Researcher: The target is small ribosomal subunit protein uS8 from Pyrobaculum neutrophilum, possibly one domain of it. Each chain is numbered straight through from its first residue.

Target: MVMLDLLSNALIQIKNAEAMGKRQVAIWPVNKLIYYTLRVLQRHGYVGEVEYIDDGRGGKYVVQLLGKINDIGPIKPRYPVKYREIVQWEQKFLPARQIGILVISTNQGVMSHVEAKEKKIGGVLLAYVY

Starting antibody, heavy and light variable domains: VH: QVQLQQSGAEVKKPGSSVKVSCKASGGSFSDDETSWVRQAPGQGLEWMGGILLLFGQINYAQKFQGRVTITADESTSTAYMELSSLRSEDTAVYYCAQPGPYRFYLAYWGKGTLVTVSS VL: SYVLTQPPSASGTPGQRVAISCSGSNSNSGRRSIHWYQQLPGAAPKLLIYSYSYRPSGVPDRFSGSNSGTSASLAISRLQSEDEADYYCAALDFRNDVWVFGGGTKVTVL

Computed backbone of the complex, before any changes:
Amino acid sequence: MVMLDLLSNALIQIKNAEAMGKRQVAIWPVNKLIYYTLRVLQRHGYVGEVEYIDDGRGGKYVVQLLGKINDIGPIKPRYPVKYREIVQWEQKFLPARQIGILVISTNQGVMSHVEAKEKKIGGVLLAYVY
Amino acid sequence: QVQLQQSGAEVKKPGSSVKVSCKASGGSFSDDETSWVRQAPGQGLEWMGGILLLFGQINYAQKFQGRVTITADESTSTAYMELSSLRSEDTAVYYCAQPGPYRFYLAYWGKGTLVTVSS
Amino acid sequence: SYVLTQPPSASGTPGQRVAISCSGSNSNSGRRSIHWYQQLPGAAPKLLIYSYSYRPSGVPDRFSGSNSGTSASLAISRLQSEDEADYYCAALDFRNDVWVFGGGTKVTVL
Repeated sequence: MVMLDLLSNALIQIKNAEAMGKRQVAIWPVNKLIYYTLRVLQRHGYVGEVEYIDDGRGGKYVVQLLGKINDIGPIKPRYPVKYREIVQWEQKFLPARQIGILVISTNQGVMSHVEAKEKKIGGVLLAYVY
Repeated sequence: QVQLQQSGAEVKKPGSSVKVSCKASGGSFSDDETSWVRQAPGQGLEWMGGILLLFGQINYAQKFQGRVTITADESTSTAYMELSSLRSEDTAVYYCAQPGPYRFYLAYWGKGTLVTVSS
Repeated sequence: SYVLTQPPSASGTPGQRVAISCSGSNSNSGRRSIHWYQQLPGAAPKLLIYSYSYRPSGVPDRFSGSNSGTSASLAISRLQSEDEADYYCAALDFRNDVWVFGGGTKVTVL
């Protein structure tokens, strides 16, 4: 079991909970990459509110599920990508043009591939969701 | 504990600008956001905008877009809010606030900076 | 845009329970977590309740919070004269990355 990739574990937990029709999922432990990825998912309407709960052990999130995720997952390895290459990765992980998002870590923040293309910046691929 | 120290009160004339500072101590400044919230006399709290320092991401409330500029200096752990083209309606106490890292609520507040705009 | 609505005032006598509602506007992206702030006269706002019902260290247990649907309630039990203050609900509108405050509720202790 590889527990060093907390983001991948969090995305799998969200995927499984959404598939089971649950209305929420608890994410523990938390880190900055999970935080920024959740902010991207929220901004694009894939998840609802996120409650931070101080449990004295580094905290946890409770993520409200909206039933808007058909699939979500980590992208491994975390490929570096130039902004001109984003369309190729979009085609690989997303089901159709303008459906879903890739989550990209850039030097200007963690954002969707749509936002990265608008800013003409590349980064490192983290996740897909549709 | 995060503590937020704000610059002192200011009296300004209409049409001028004001720049309020907010120095953070006791926390991880670069992993946090700084929000600016104002309160006119007898009125409620009104969010103006904020900066996520790690990436320099800035968001402004629509009402203040074009008049407010939010900046930060990581080396001094200080955020700044500049409001231009001041009017008497801008007389208010200006607060800075921070959630703390990885949180979704504003946990820490400065004591406020009174800005008075009078002719 | 997302809006939080509070009653403008509430009152009670010492020892009573006072409750303040906060209604969030509907959103097809789900509800927003609601937090509560106390503002004593002449002071900065202070976090009282976060994420509907969690009390930070140092807040007396006579302050409690709850939620139903898109709405939240702050309750003050065993009301004391020092509880006379303005109370604000707040939420992060995560679709737009902006903070929203309710209009505030002035609590008077009679």

Modeller: All structures here are computed models, and whether a change helps, hurts or leaves binding alone is also a computed judgement, not a measurement.

Researcher: Take heavy F55Y/light F94Y first. One swap is in CDR-H2, the other in CDR-L3. What happens?

Modeller: The mutant is a better predicted binder, so both swaps carry forward. Heavy F55 lies against the target's Y36, Q108 and G109; Y55 keeps all three and reaches V110. Light Y94 holds the same surface as F94: Q42, G48 and E49. Tyrosine keeps the ring and adds a polar hydroxyl, which probably suits these mixed surfaces, but the pair doesn't show which swap matters more.

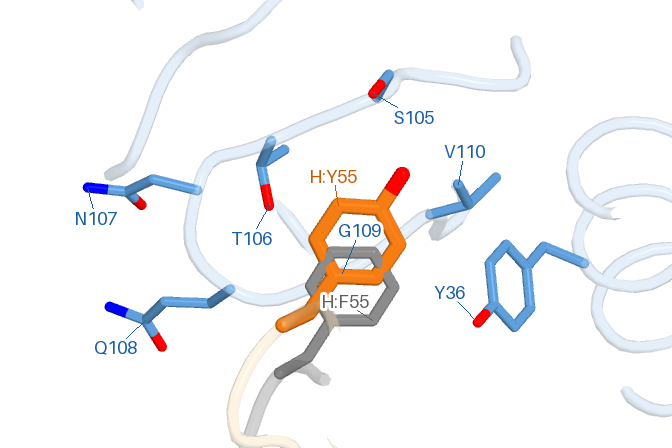
Heavy F55Y beside target residues Y36, Q108, G109 and V110, with the old side chain gray, the new one orange and the target blue. In every panel, a dashed line is a polar contact in that particular model; some don't hold up in repeat predictions, and the text doesn't count them.

Researcher: Now heavy Y55L/light R95H, in the same two loops?

Modeller: Predicted affinity decreases sharply, and the parent stays. Heavy L55 still meets the target's Y36 and G109, and even gains a backbone-to-backbone hydrogen bond with G109, but it loses Q108 and V110. Light R95 packs on the target's R43 and its side chain hydrogen-bonds to that residue's backbone; H95 has only slight contact there. Losing the aromatic ring at 55 and the long arginine at 95 may both hurt, though neither is tested alone.

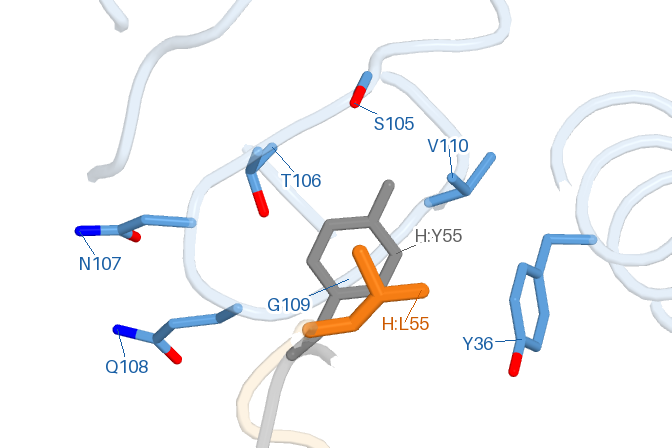
Heavy Y55L beside target residues Y36, Q108, G109 and V110.

Researcher: What about heavy D31W/Y105F, with D31 in CDR-H1 and Y105 in CDR-H3?

Modeller: There is next to no predicted change, so neither swap is kept. D31 forms a salt bridge with the target's K32. W31 gives that up, but lies against K32 and makes a backbone hydrogen bond to Y36. F105 packs on the target's Y52 just as Y105 does. New contacts seem to offset lost ones.

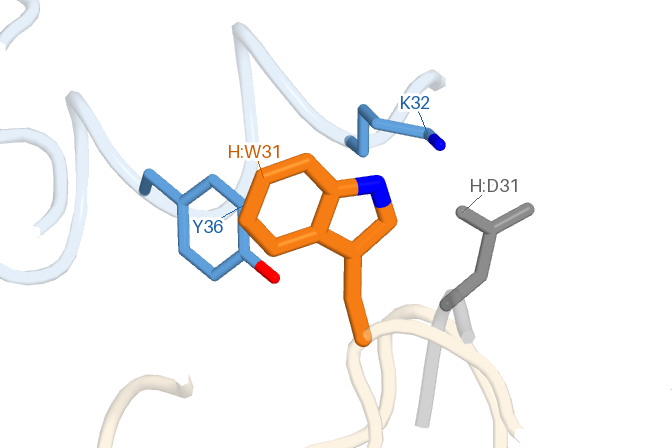
Heavy D31W beside target residues K32 and Y36.

Researcher: Next, three light-chain swaps: R32K in CDR-L1, Y50G in the framework next to CDR-L2, and Y94I in CDR-L3?

Modeller: This mutant is expected to be a weaker binder than the parent. I94 leaves the target's G48 and E49 and settles on R39, Q42 and R43. G50 has no side chain to offer, so the parent's light touch around Y52, I53 and D54 disappears. K32 does gain a backbone hydrogen bond to E49, yet salt bridges from heavy E33 to R39 and light R31 to E49 are lost. Trading an aromatic for an aliphatic at 94 may contribute, but the three effects can't be separated.

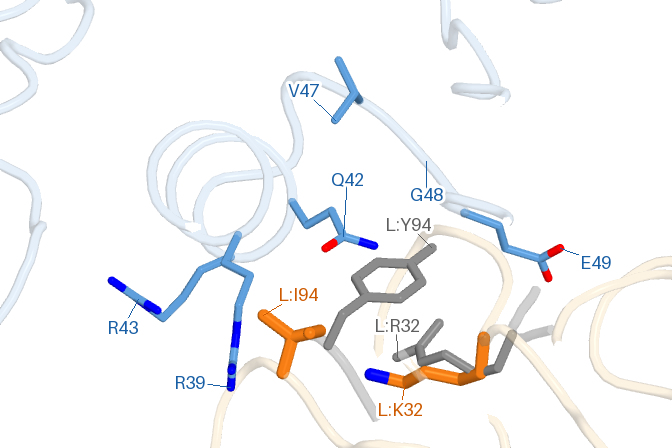
Light Y94I and R32K beside target residues R39, Q42, R43, G48 and E49.

Researcher: And heavy Y102T/R103N, in the middle of CDR-H3?

Modeller: The predicted effect is negative, and the parent stands. Y102 packs on the target's N31, K32 and Y35, with a backbone hydrogen bond to Y61; T102 touches only Y52. R103 packs on and hydrogen-bonds to Y52, whereas N103 shifts to Y35. Both replacements are smaller, so they probably cover less of the target.

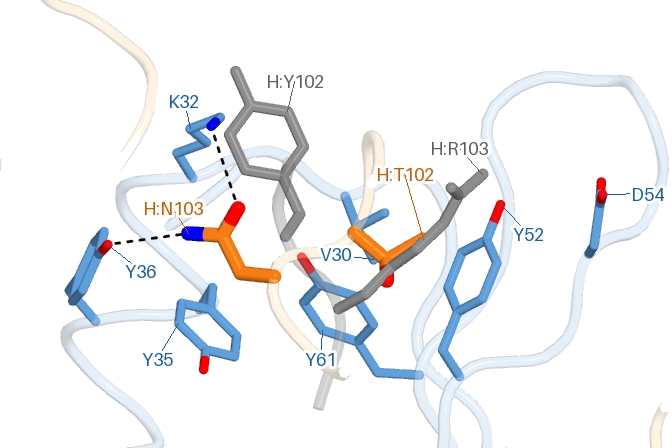
Heavy Y102T and R103N beside target residues K32, Y35, Y52 and Y61.

Researcher: Try heavy G100E in CDR-H3 with light S53N/Y54R in CDR-L2?

Modeller: The mutant is predicted to improve binding, and all three swaps join the parent. The contacts give little explanation. Neither heavy E100 nor light N53 steadily touches the target, as was true of G100 and S53, and R54 packs on the target's I53 just as Y54 does. The target's E51 is close to this patch, so arginine's positive charge may help, but that is only a guess.

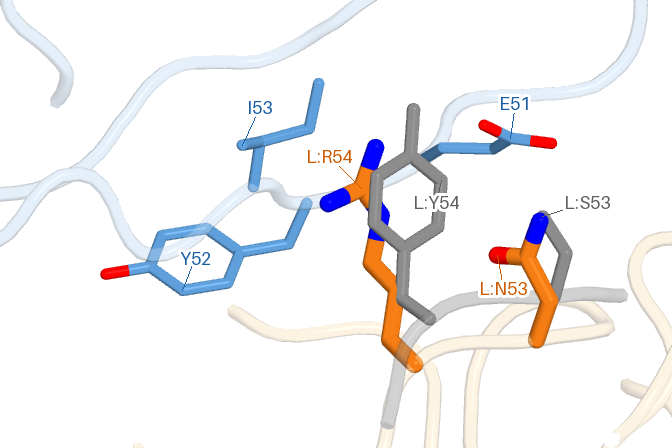
Light Y54R and S53N beside target residues E51, Y52 and I53.

Researcher: Then heavy L52I in CDR-H2 with light G30I in CDR-L1?

Modeller: Predicted affinity increases again, and both swaps are carried forward. Heavy I52 keeps L52's packing on the target's Y36. The clearer change is light I30, which packs on E49 where G30 touches nothing. Light R31 gives up its salt bridge with E49, while R31 and R32 each gain a backbone hydrogen bond to it. The added side chain at 30 probably helps by covering more surface, though the swaps aren't separated.

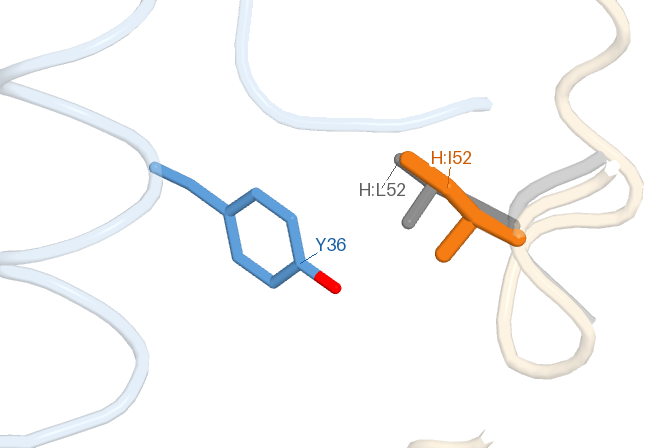
Heavy L52I beside target residue Y36.

Researcher: Consider heavy I52D with light Y94L/R95E?

Modeller: It is a far poorer predicted binder, and the parent is unchanged. Heavy D52 looks good by itself, with a salt bridge to the target's K32 and a hydrogen bond to Y36. On the light chain, L94 keeps Q42 but loses G48 and E49, and E95 loses R95's hydrogen bond to the backbone of R43 and its packing on G45. Heavy E33 also drops its salt bridge with R39. The new polar contacts apparently don't repay those losses.

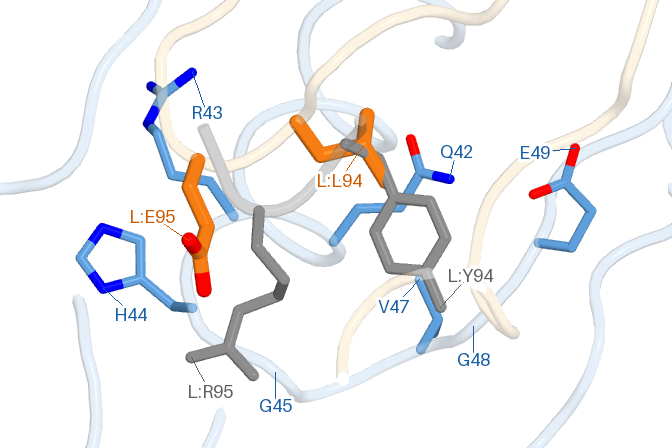
Light Y94L and R95E beside target residues Q42, R43, G45, G48 and E49.

Researcher: How about heavy Y55F/R103K?

Modeller: Predicted binding is essentially level with the parent, which is retained. F55 keeps the target's Y36, Q108 and G109. K103 still packs on Y52 but lacks R103's hydrogen bond. With the ring and the positive charge both preserved, a small difference is plausible.

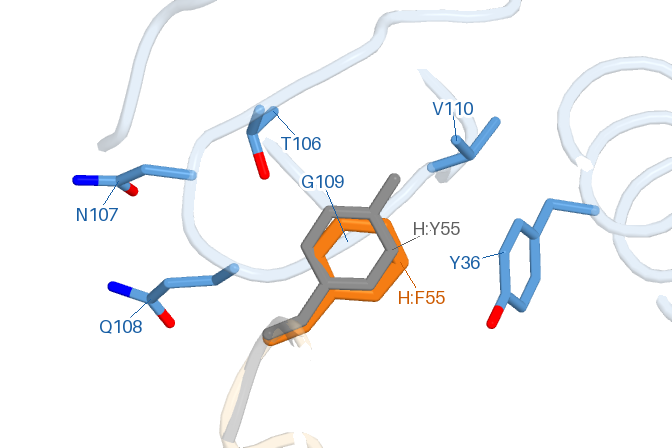
Heavy Y55F beside target residues Y36, Q108, G109 and V110.

Researcher: Light R32K/S33Y puts two swaps side by side in CDR-L1. Does that work?

Modeller: No, the mutant is predicted to impair binding. R32 packs on the target's E49, E51 and Q64 and hydrogen-bonds to Q64; K32 keeps only the backbone hydrogen bond to E49. Y33 gains packing on E49, V50 and E51, plus hydrogen bonds to E51 and Q64, but I30 comes off E49. The bulky Y33 may be displacing its neighbors, so its extra contacts bring no predicted benefit.

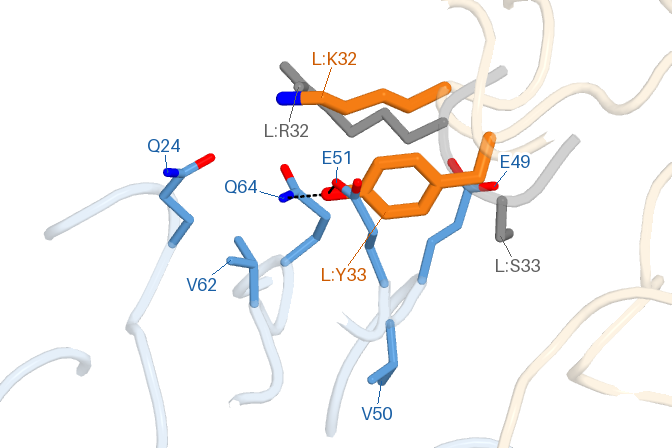
Light S33Y and R32K beside target residues E49, V50, E51 and Q64.

Researcher: Light I30G/R32Y, also in CDR-L1?

Modeller: The parent remains the stronger predicted binder. G30 loses I30's packing on the target's E49, and Y32 just grazes E49, without R32's reach to E51 and Q64. R31 regains its salt bridge with E49, but that evidently isn't enough. Y32 lacks arginine's positive charge beside two acidic residues, a likely drawback.

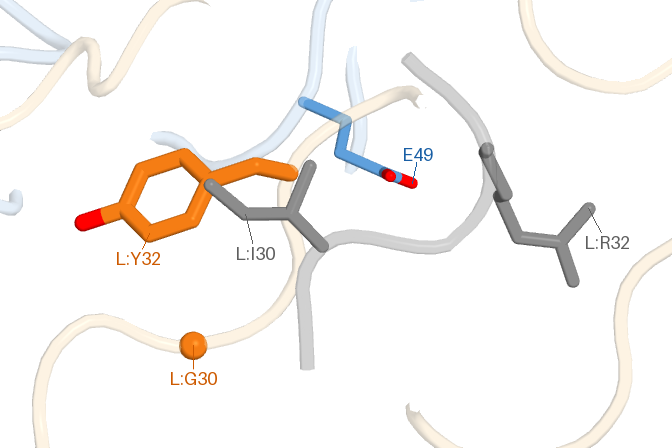
Light R32Y and I30G beside target residue E49, with the old binder laid onto the new pose.

Researcher: Heavy Y102F with light R32Y?

Modeller: Here too the mutant is expected to be a weaker binder. Heavy F102 keeps the target's K32 and Y35 and the backbone hydrogen bond to Y61, losing only N31. Light Y32 again gives up E51 and Q64. The larger contact loss is at light 32, which makes it the likelier cause, but not a proven one.

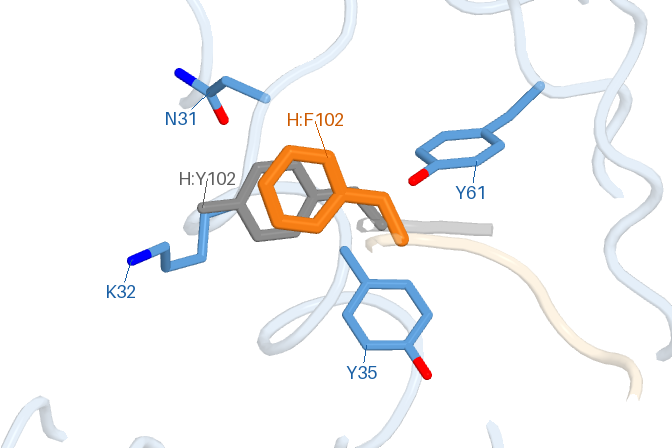
Heavy Y102F beside target residues N31, K32, Y35 and Y61.

Researcher: Heavy D31E in CDR-H1 with light S51K in CDR-L2?

Modeller: Predicted affinity drops a long way. The model gives no trustworthy placement for this mutant, so there are no new contacts to read. In the parent, heavy D31 only brushes the target's K32, while light S51 packs on E51 and its side chain hydrogen-bonds to the backbone of Y52. Lysine's charge should suit E51, so its size may be the problem.

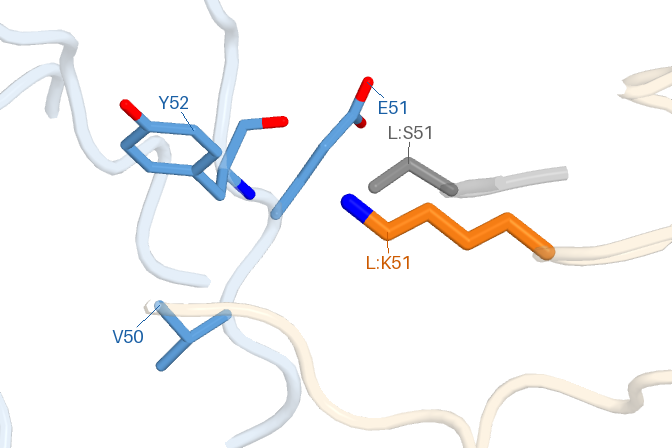
Light S51K beside target residues V50, E51 and Y52.

Researcher: Light S51L/Y94T?

Modeller: The predicted effect is strongly negative, again without a reliable pose. L51 can't replace S51's side-chain hydrogen bond to the target's Y52 backbone, and T94 has no ring to cover Q42, G48 and E49. Either loss could matter.

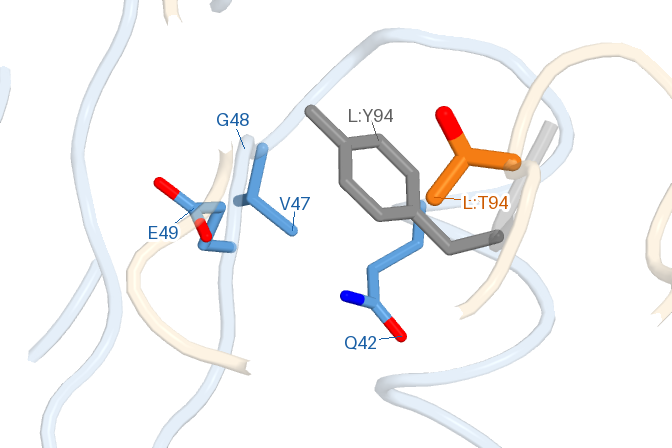
Light Y94T beside target residues Q42, G48 and E49, with the variant laid onto the earlier design's pose.

Researcher: Heavy I52L/Y55A with light L92D, in CDR-H2 and CDR-L3?

Modeller: This is a much poorer predicted binder, so the parent holds. Heavy L52 no longer touches the target's Y36, and A55 barely meets Q108 and G109. Light D92 swaps L92's packing on R39 for a salt bridge, which doesn't rescue the mutant. The tiny side chain at 55 is a plausible weak point, though three swaps changed together.

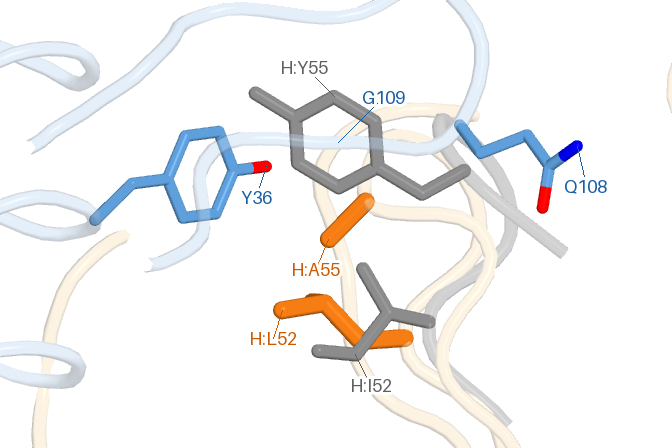
Heavy Y55A and I52L beside target residues Y36, Q108 and G109, with the old binder laid onto the new pose.

Researcher: Which design is best overall, and what does it carry?

Modeller: It is the parent from the L52I/G30I round, predicted to bind far more strongly than the start. It carries heavy L52I, F55Y and G100E, and light G30I, S53N, Y54R and F94Y.

Final antibody, heavy and light variable domains: VH: QVQLQQSGAEVKKPGSSVKVSCKASGGSFSDDETSWVRQAPGQGLEWMGGIILLYGQINYAQKFQGRVTITADESTSTAYMELSSLRSEDTAVYYCAQPEPYRFYLAYWGKGTLVTVSS VL: SYVLTQPPSASGTPGQRVAISCSGSNSNSIRRSIHWYQQLPGAAPKLLIYSYNRRPSGVPDRFSGSNSGTSASLAISRLQSEDEADYYCAALDYRNDVWVFGGGTKVTVL

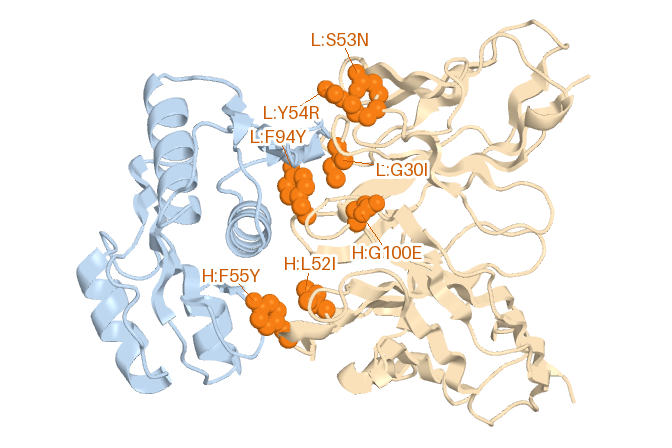
The whole final complex, target pale blue and binder pale orange, with side chains that differ from the start as orange spheres.

Researcher: So what does this target want from a binder?

Modeller: The predictions favor an aromatic at heavy 55, against the target's Y36, Q108 and G109; tyrosine and phenylalanine look nearly interchangeable, while leucine and alanine come with large losses. Light 94 also favors an aromatic, over Q42, G48 and E49. In CDR-H3, keep a large aromatic at heavy 102 and a long, positive side chain at 103. Heavy 52 favors isoleucine on Y36.

Around the acidic E49 and E51, the predictions favor arginine at light 32, since every mutant with lysine or tyrosine there does worse. They also favor isoleucine at 30 and small serines at 33 and 51. Arginine at light 95 is best kept for its hold on the R43 backbone. Avoid bulk at light 51, and don't count on a new salt bridge to make up for lost packing. Most of these swaps were tested in combination, so each lesson is a lead, not a proof.